# Fitting a nanobody to a cupin domain

Charged side chains are comfortable in water, so a binder that covers them must offer polar partners in return, while still fitting closely against any greasy neighbors. This site, on a cupin domain-containing protein from a Vulcanimicrobiota bacterium, poses that problem: its strands mix charged residues with valines, beside a helix bearing proline and phenylalanine.

Target: MQRRVIHARGEGWEGVEPEGYRPGAAVGIARHTIVGGWKPEPGSPGPQLELRFFELDPGAASRLERHEHEHYVIVGRGVGHAVVGERVEEVAAGDVIYVAPLELHQFINRGEERFGFYCIVTAARDGAQIPEKEEIERLLASPVAPFIRPDAVPPPLRRGT

Starting nanobody: EVQLVESGGRLVRTGGSLRLSCAASGLTSGLAYMSWFRQAPGKEREVVADISAKLGTPWHADFVKGRFTISRDNAKNTVYLQMNSLKPEDTAVYYCARLFLRSSGQEWHWGQGTQVTVSS

The two are predicted to dock like this:
Amino acid sequence: MQRRVIHARGEGWEGVEPEGYRPGAAVGIARHTIVGGWKPEPGSPGPQLELRFFELDPGAASRLERHEHEHYVIVGRGVGHAVVGERVEEVAAGDVIYVAPLELHQFINRGEERFGFYCIVTAARDGAQIPEKEEIERLLASPVAPFIRPDAVPPPLRRGT
Amino acid sequence: EVQLVESGGRLVRTGGSLRLSCAASGLTSGLAYMSWFRQAPGKEREVVADISAKLGTPWHADFVKGRFTISRDNAKNTVYLQMNSLKPEDTAVYYCARLFLRSSGQEWHWGQGTQVTVSS
């Protein structure tokens, strides 16, 4: 944890093991936790932010979710779609997406190449909240309906999980 | 005021081809996200294909992939849908639609539609 430079190596970063989002969940998504998720050293509070890189295979989508913490997202590779609230935009490498607290969001790869983005969040943060049925129905009646993947949404999580 | 006018819909036989056009007028800012939707009698409107504003990236729904091709001519502000290997199931009113962003959010702007009928 004394490193200040984390070198890119191939499609990943030195000393950073990619992980699947989780078994049976978002297929075709890898997460690289580049900075954060470390146990604090004695006398050190550790990073206040967590820097991750997500990579979506063709046809993959992140979980449709919201939470109190915000996202700062920078597209690193490829082209995809970002749904934030009731807006959708095609995004490409270099684009920045801001997800405000509690904004419903999903990242979707409708293309034939990998789509990857950096994501910065607070290290101390709440868990994901799954939208209620009524929220999903509002999205399906909104301009983003053709883009969203609501069937990737698990049941609402209990508070504190 | 933006207006979208579809044309080219007609009766064709199964296996035939059609090209739909959507002319956009009244545009005040750059290109928008353009889409073709269709609505068959008694069914919900569904997206067929779209083409992105900035990069011009085409996308096609699985049920038309390989048969339909969306394209656009930026000089004419016109979007096309080339429809090949038509099936009776493709019978529908086809709508051109533009997704644009205002300060209050995104909205779809719709054309009037053009009827495509595929006979057996």
């Amino acid at each position: 944890m004394q490193r200040r430079v984390i070198h890119a190596r191939g499609e990943g970063w030195e000393g950073v093991e990619p992980e699947g989002y989780r078994p049976g969940a978002a297929v075709g998504i890898a997460r690289h936790t580049i900075v954060g998720g470390w146990k604090p050293e004695p006398g050190s509070p550790g990073p206040q932010l967590e820097l991750r890189f997500f990579e979506l295979d063709p046809g993959a989508a992140s979980r449709l979710e919201r939470h109190e913490h915000e996202h700062y997202v920078i597209v690193g590779r490829g082209v995809g779609h970002a749904v934030v609230g009731e807006r959708v935009e095609e995004v490409a490498a270099g684009d920045v997406i801001y997800v405000a607290p509690l904004e419903l969001h999903q990242f979707i790869n409708r293309g034939e190449e990998r789509f990857g983005f950096y994501c910065i969040v607070t290290a101390a943060r709440d868990g994901a909240q799954i939208p209620e049925k009524e929220e999903i129905e509002r999205l399906l009646a909104s301009p983003v309906a053709p883009f969203i993947r609501p069937d990737a949404v698990p049941p609402p999580l209990r508070r504190g999980t | 005021e933006v207006q979208l006018v579809e044309s080219g819909g007609r009766l064709v036989r199964t296996g035939g081809s059609l090209r739909l056009s959507c002319a956009a007028s009244g545009l005040t800012s750059g290109l928008a996200y353009m889409s073709w939707f269709r609505q068959a009698p008694g069914k919900e409107r569904e997206v067929v294909a779209d083409i992105s504003a900035k990069l011009g990236t085409p996308w096609h729904a699985d049920f038309v992939k390989g048969r339909f091709t969306i394209s656009r001519d930026n000089a004419k502000n016109t979007v096309y849908l080339q429809m090949n290997s038509l099936k009776p199931e493709d019978t529908a009113v086809y709508y051109c639609a533009r997704l644009f962003l205002r300060s209050s959010g995104q909205e779809w702007h719709w054309g009037q539609g053009t009827q495509v009928t595929v006979s057996s």

All structures and outcomes here are computed predictions, untested by experiment. Residues are numbered sequentially along each chain, without an antibody numbering scheme.

Each step mutates the reference, the best design so far, which is initially the starting nanobody.

## Y33→F

Introduced into this binder, Y33→F is a large predicted setback for binding. In CDR1, Y33 hydrogen-bonds to target H81 and rests against target F147. Phenylalanine keeps the ring but lacks the hydroxyl, and the variant has no reliable pose, suggesting that the hydrogen bond matters.

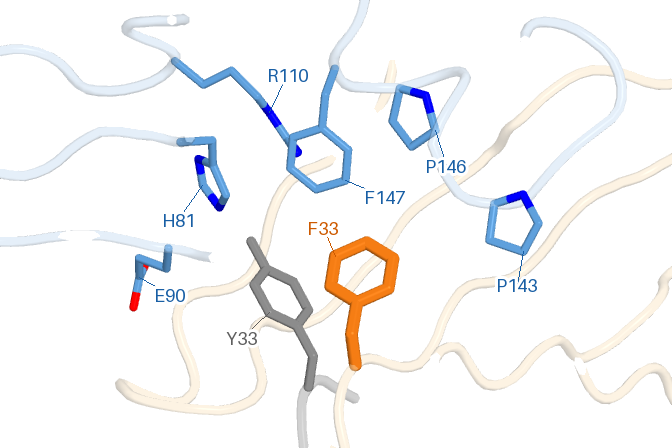
Y33→F near target H81 and F147, with the old side chain gray, the new one orange and target residues blue. In every panel, a dashed line is a polar contact in that particular model; only those that persist from model to model count as bonds in the text.

## Q106→M

With Q106→M, the binder is predicted to fall far short of the reference. Q106, in CDR3, lies against target R87 and V88 and hydrogen-bonds to the V88 backbone. Methionine has similar reach but no amide, which may be why its complex is left uncertain.

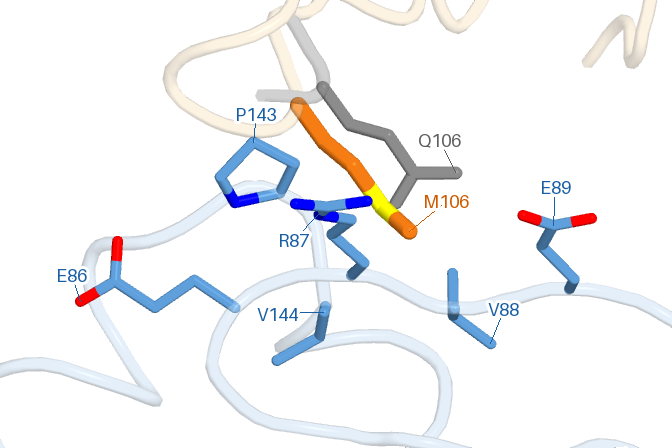
Q106→M overlaid on the reference pose, beside target R87 and V88.

## Q106→I

There is reason to expect that Q106→I makes binding much weaker. No convincing pose emerges. Isoleucine is shorter, branched and nonpolar, and its side chain cannot replace glutamine's bond to the target backbone.

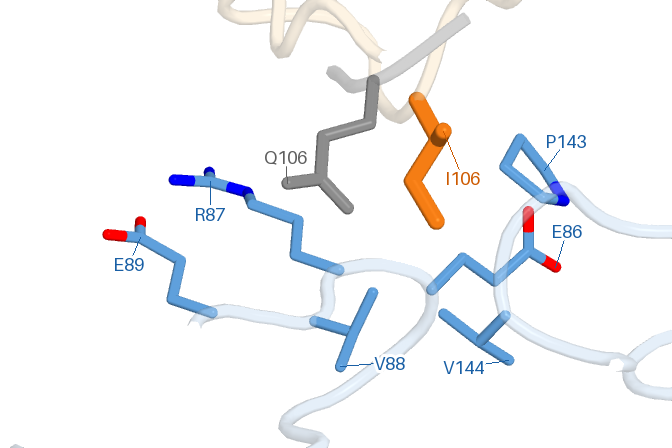
Q106→I superimposed on the reference pose, near target R87 and V88.

## S52→G

Predicted binding after S52→G is far worse than that of the reference. S52, in CDR2, hydrogen-bonds to target E90. Glycine removes the hydroxyl and loosens the backbone, and either could explain why the binder is no longer placed with confidence.

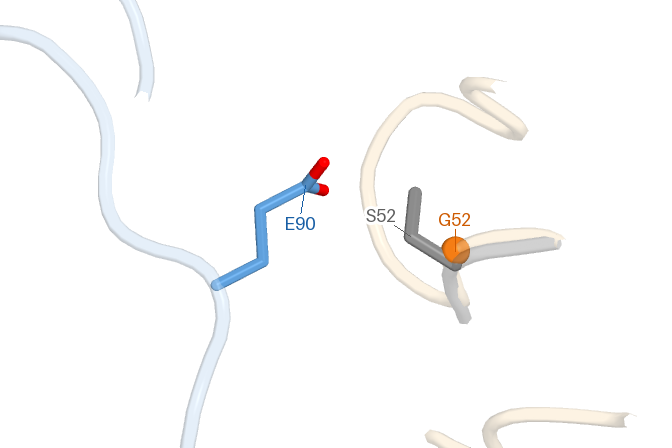
S52→G overlaid on the reference pose, with target E90.

## Q106→N

Our model suggests that Q106→N hinders recognition of the target. Asparagine retains the amide on a shorter stem, perhaps too short to reach the backbone of target V88. Its pose is uncertain, though the loss is milder than with methionine or isoleucine.

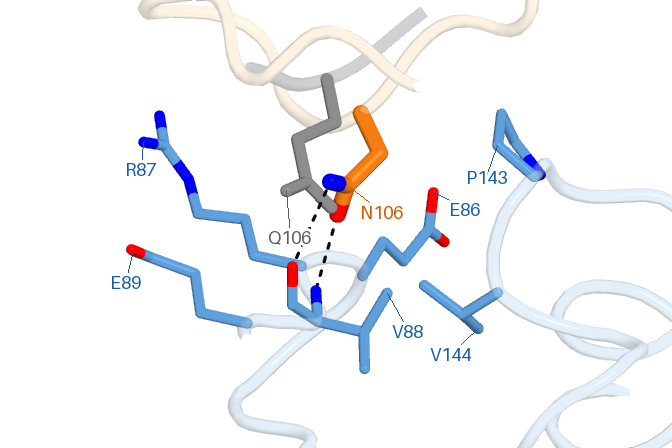
Q106→N beside target R87 and V88.

## S52→K

S52→K is a large setback for modelled binding. Lysine might seem a natural partner for acidic target E90, yet no dependable complex results. Serine's short hydrogen bond probably suits a space where a long side chain fits poorly, whatever its charge.

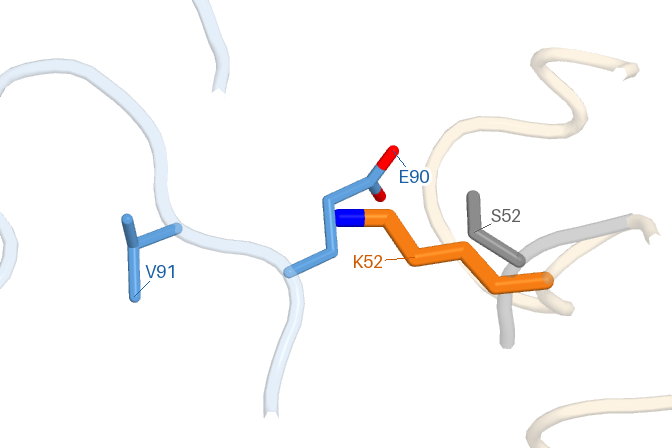
S52→K laid onto the reference pose, near target E90 and V91.

## T57→G

Assessed by computation, T57→G greatly underperforms the reference. T57, also in CDR2, offers its own hydroxyl to target E90. Glycine leaves the pose unresolved, which hints that binder S52 alone does not satisfy this carboxylate.

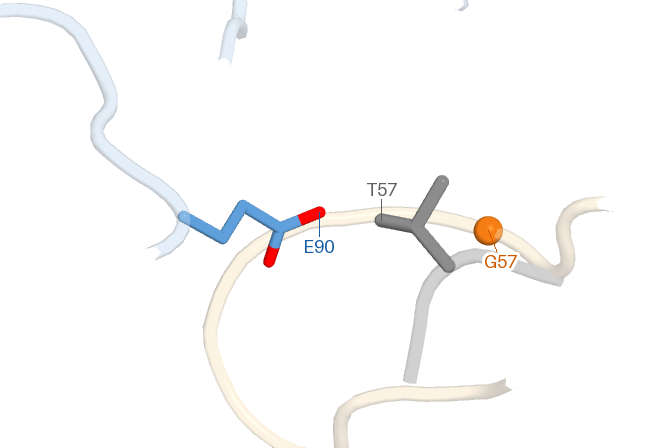
T57→G overlaid on the reference pose, with target E90.

## Y33→L

Y33→L can be expected to weaken binding greatly. Leucine is hydrophobic, but offers neither the hydroxyl for target H81 nor the ring for target F147, and its placement is unreliable. Taken with phenylalanine, it implies that greasy bulk is insufficient here.

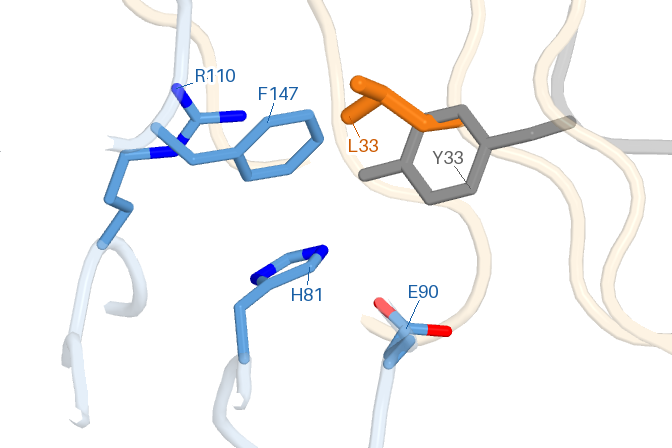
Y33→L near target H81 and F147.

## T57→K

Computed binding after T57→K is worse than that of the reference. Lysine could in principle pair with target E90, but no trustworthy pose supports this. A flexible amine seems a poor substitute for threonine's closely held hydroxyl.

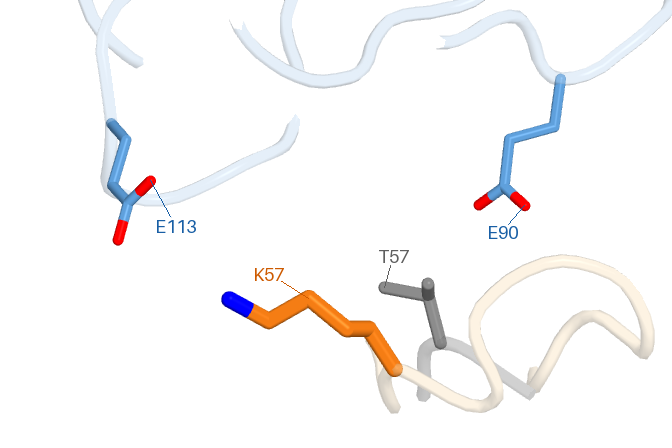
T57→K with target E90 and E113.

## W108→Y

Our model suggests that W108→Y leaves recognition about the same. Like tryptophan, tyrosine at this CDR3 position rests on target P143 and hydrogen-bonds to its backbone, so either polar aromatic appears to serve. Binder L101 also gains contact with target R87, without evident benefit. The reference keeps W108.

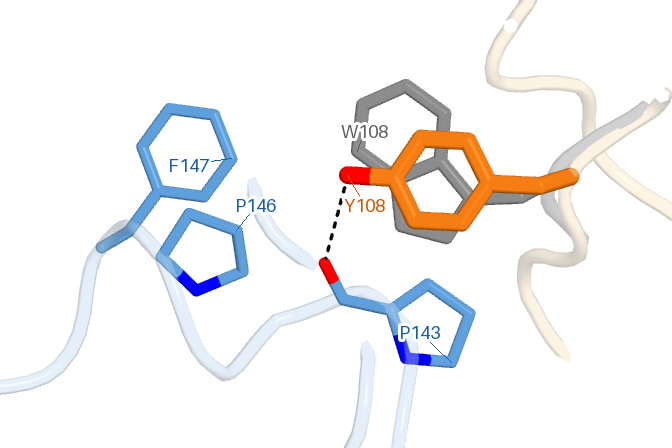
W108→Y beside target P143, P146 and F147.

## T57→I

Introduced into the reference, T57→I is a major predicted setback. Isoleucine preserves threonine's branching but cannot hydrogen-bond to target E90, and the complex becomes uncertain. Together with glycine and lysine, this points to the hydroxyl as the useful feature.

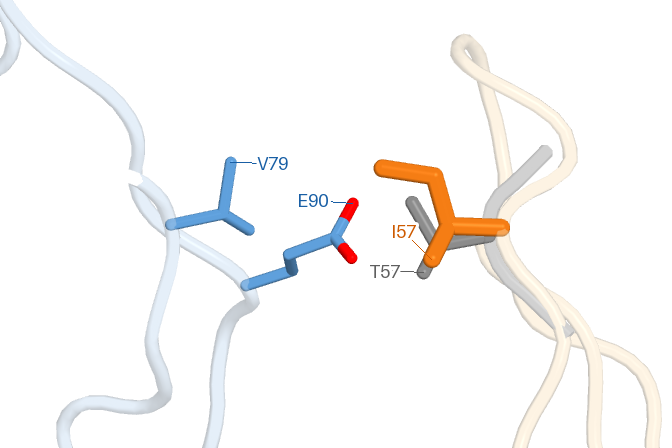
T57→I superimposed on the reference pose, near target V79 and E90.

## L55→I

With L55→I, the binder underperforms the reference in prediction. L55, in CDR2, nestles against target V79 and E90. Isoleucine moves the branch nearer the backbone, possibly spoiling that fit, though the pose is too doubtful to show how.

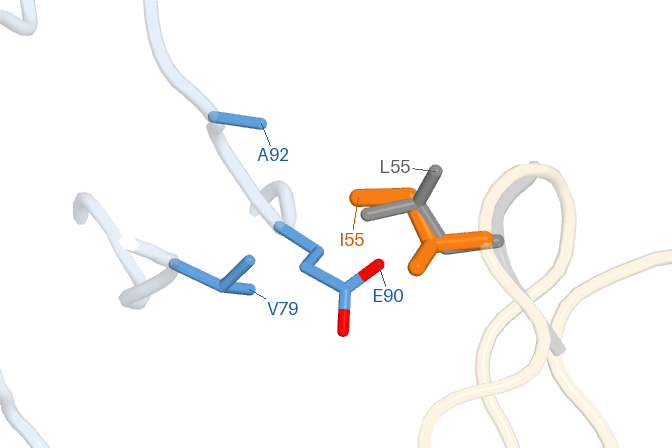
L55→I near target V79, E90 and A92.

## Q106→Y

There is reason to expect weaker binding from Q106→Y. Tyrosine yields no settled pose, and its rigid ring may be unable to reproduce glutamine's bond to target V88. Like asparagine, it costs less than the nonpolar replacements, consistent with a preference for hydrogen-bonding groups.

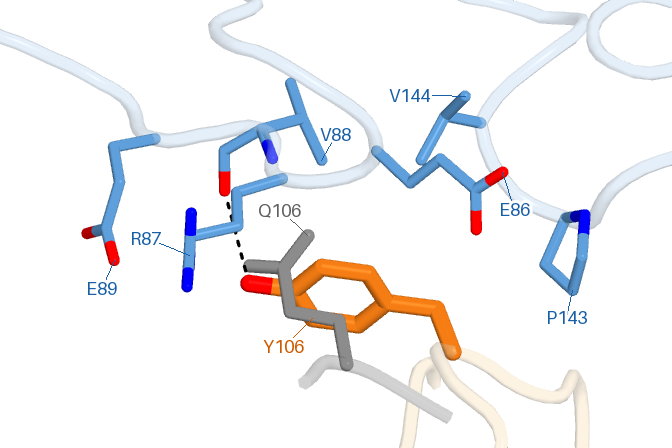
Q106→Y beside target R87, V88 and P143.

## K54→R

Predicted binding after K54→R is better than that of the reference. K54, in CDR2, has no steady target partner, whereas arginine forms a salt bridge with target D95. The charge is unchanged, so the gain plausibly comes from the reach and broad hydrogen-bonding edge of the guanidinium group.

In CDR3, binder R102 and S103 also gain backbone hydrogen bonds with target R87, which may contribute. R54 is carried forward in the new reference.

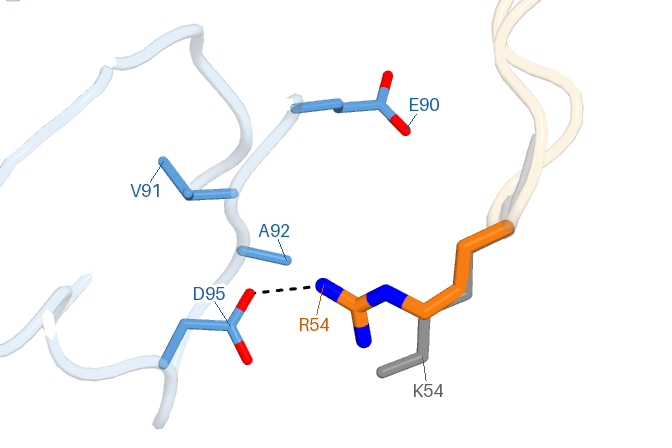
K54→R with target E90, A92 and D95.

## L55→V

Our model suggests that L55→V severely hinders recognition. Valine branches early, like isoleucine, and is smaller still, so it may fall short of target V79 and E90. No reliable pose is available to confirm this, and L55 stays.

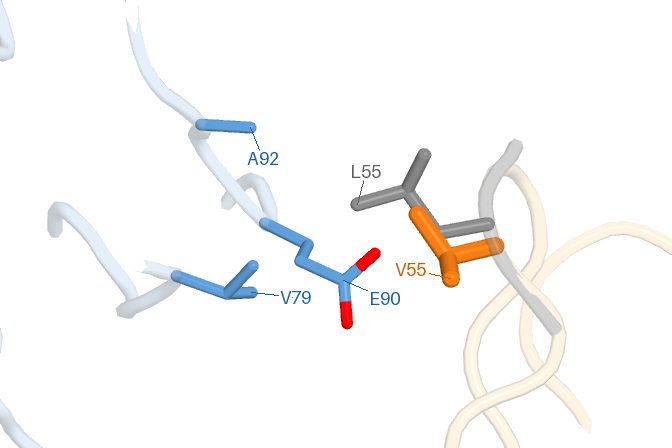
L55→V near target V79, E90 and A92.

## A32→L

Introduced alongside R54, A32→L is a large predicted improvement for binding. Alanine at this CDR1 position makes no consistent contact, while leucine reaches target E89. Although glutamate ends in a charge, its carbon stem offers a surface for a nonpolar neighbor.

The adjacent binder residue Y33 now also presses against target V88 and E89 and hydrogen-bonds to the backbone of target E90. In exchange, binder R102 and S103 lose their bonds to target R87, and binder Q106 loses its packing against target V88. Closer seating of CDR1 on the strand appears to outweigh these losses. L32 joins the reference.

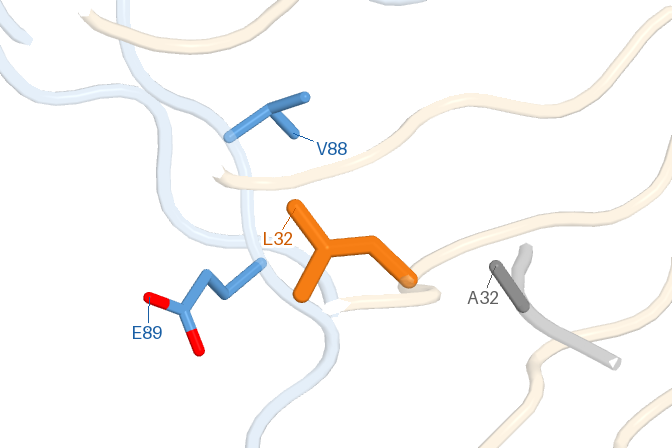
A32→L beside target V88 and E89, with the old binder laid onto the new pose.

## S52→H

Assessed against this reference, S52→H is predicted to perform far worse. Serine here both hydrogen-bonds to target E90 and sits snugly against it, while histidine gives no credible pose. Its ring may crowd the site, and the glycine and lysine results also fit a need for a small hydroxyl-bearing residue. S52 is retained.

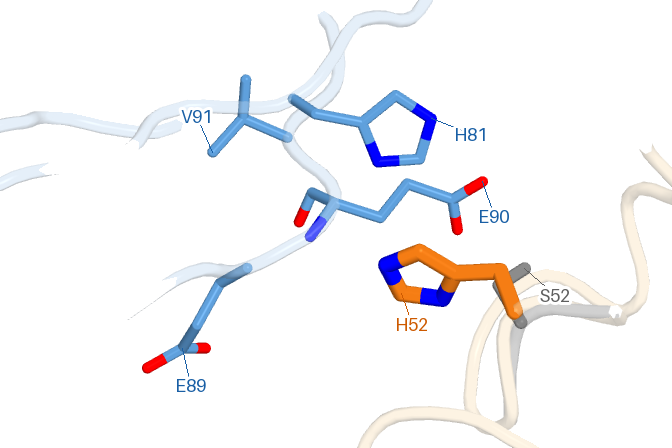
S52→H overlaid on the reference pose, near target H81, E89 and E90.

## The design with K54→R and A32→L

The best design of the series carries K54→R and A32→L. It is predicted to bind far better than the starting nanobody, and its interface is modelled with confidence.

Final nanobody: EVQLVESGGRLVRTGGSLRLSCAASGLTSGLLYMSWFRQAPGKEREVVADISARLGTPWHADFVKGRFTISRDNAKNTVYLQMNSLKPEDTAVYYCARLFLRSSGQEWHWGQGTQVTVSS

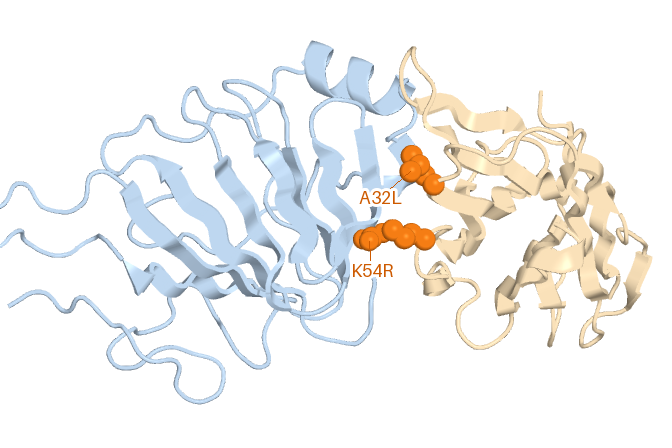
The final complex, with the target pale blue, the binder pale orange and the side chains of binder L32 and R54 as orange spheres.

## What this target wants from a binder

The predictions favor a close fit of CDR1 and CDR2 around the target strand containing E89 and E90. In CDR1, that means leucine at 32 against target E89, and tyrosine at 33 for both ring packing and a hydrogen bond to target H81. In CDR2, it means the compact hydroxyl residues S52 and T57 for target E90, leucine at 55 against target V79, and arginine at 54 to reach target D95.

In CDR3, they favor glutamine at 106 for the backbone of target V88, and tryptophan or tyrosine at 108 on target P143. Binder D50 forms a salt bridge with target R110, W59 leans on that same arginine, and framework residues F37 and V47 cover target P146, but no mutation tests these positions.

The changes to avoid, by these predictions, are removing the hydroxyls at binder positions 33, 52 and 57, placing lysine at 52 or 57 merely to match the target's charge, replacing Q106 with a shorter, aromatic or nonpolar residue, and using an early-branching side chain at 55.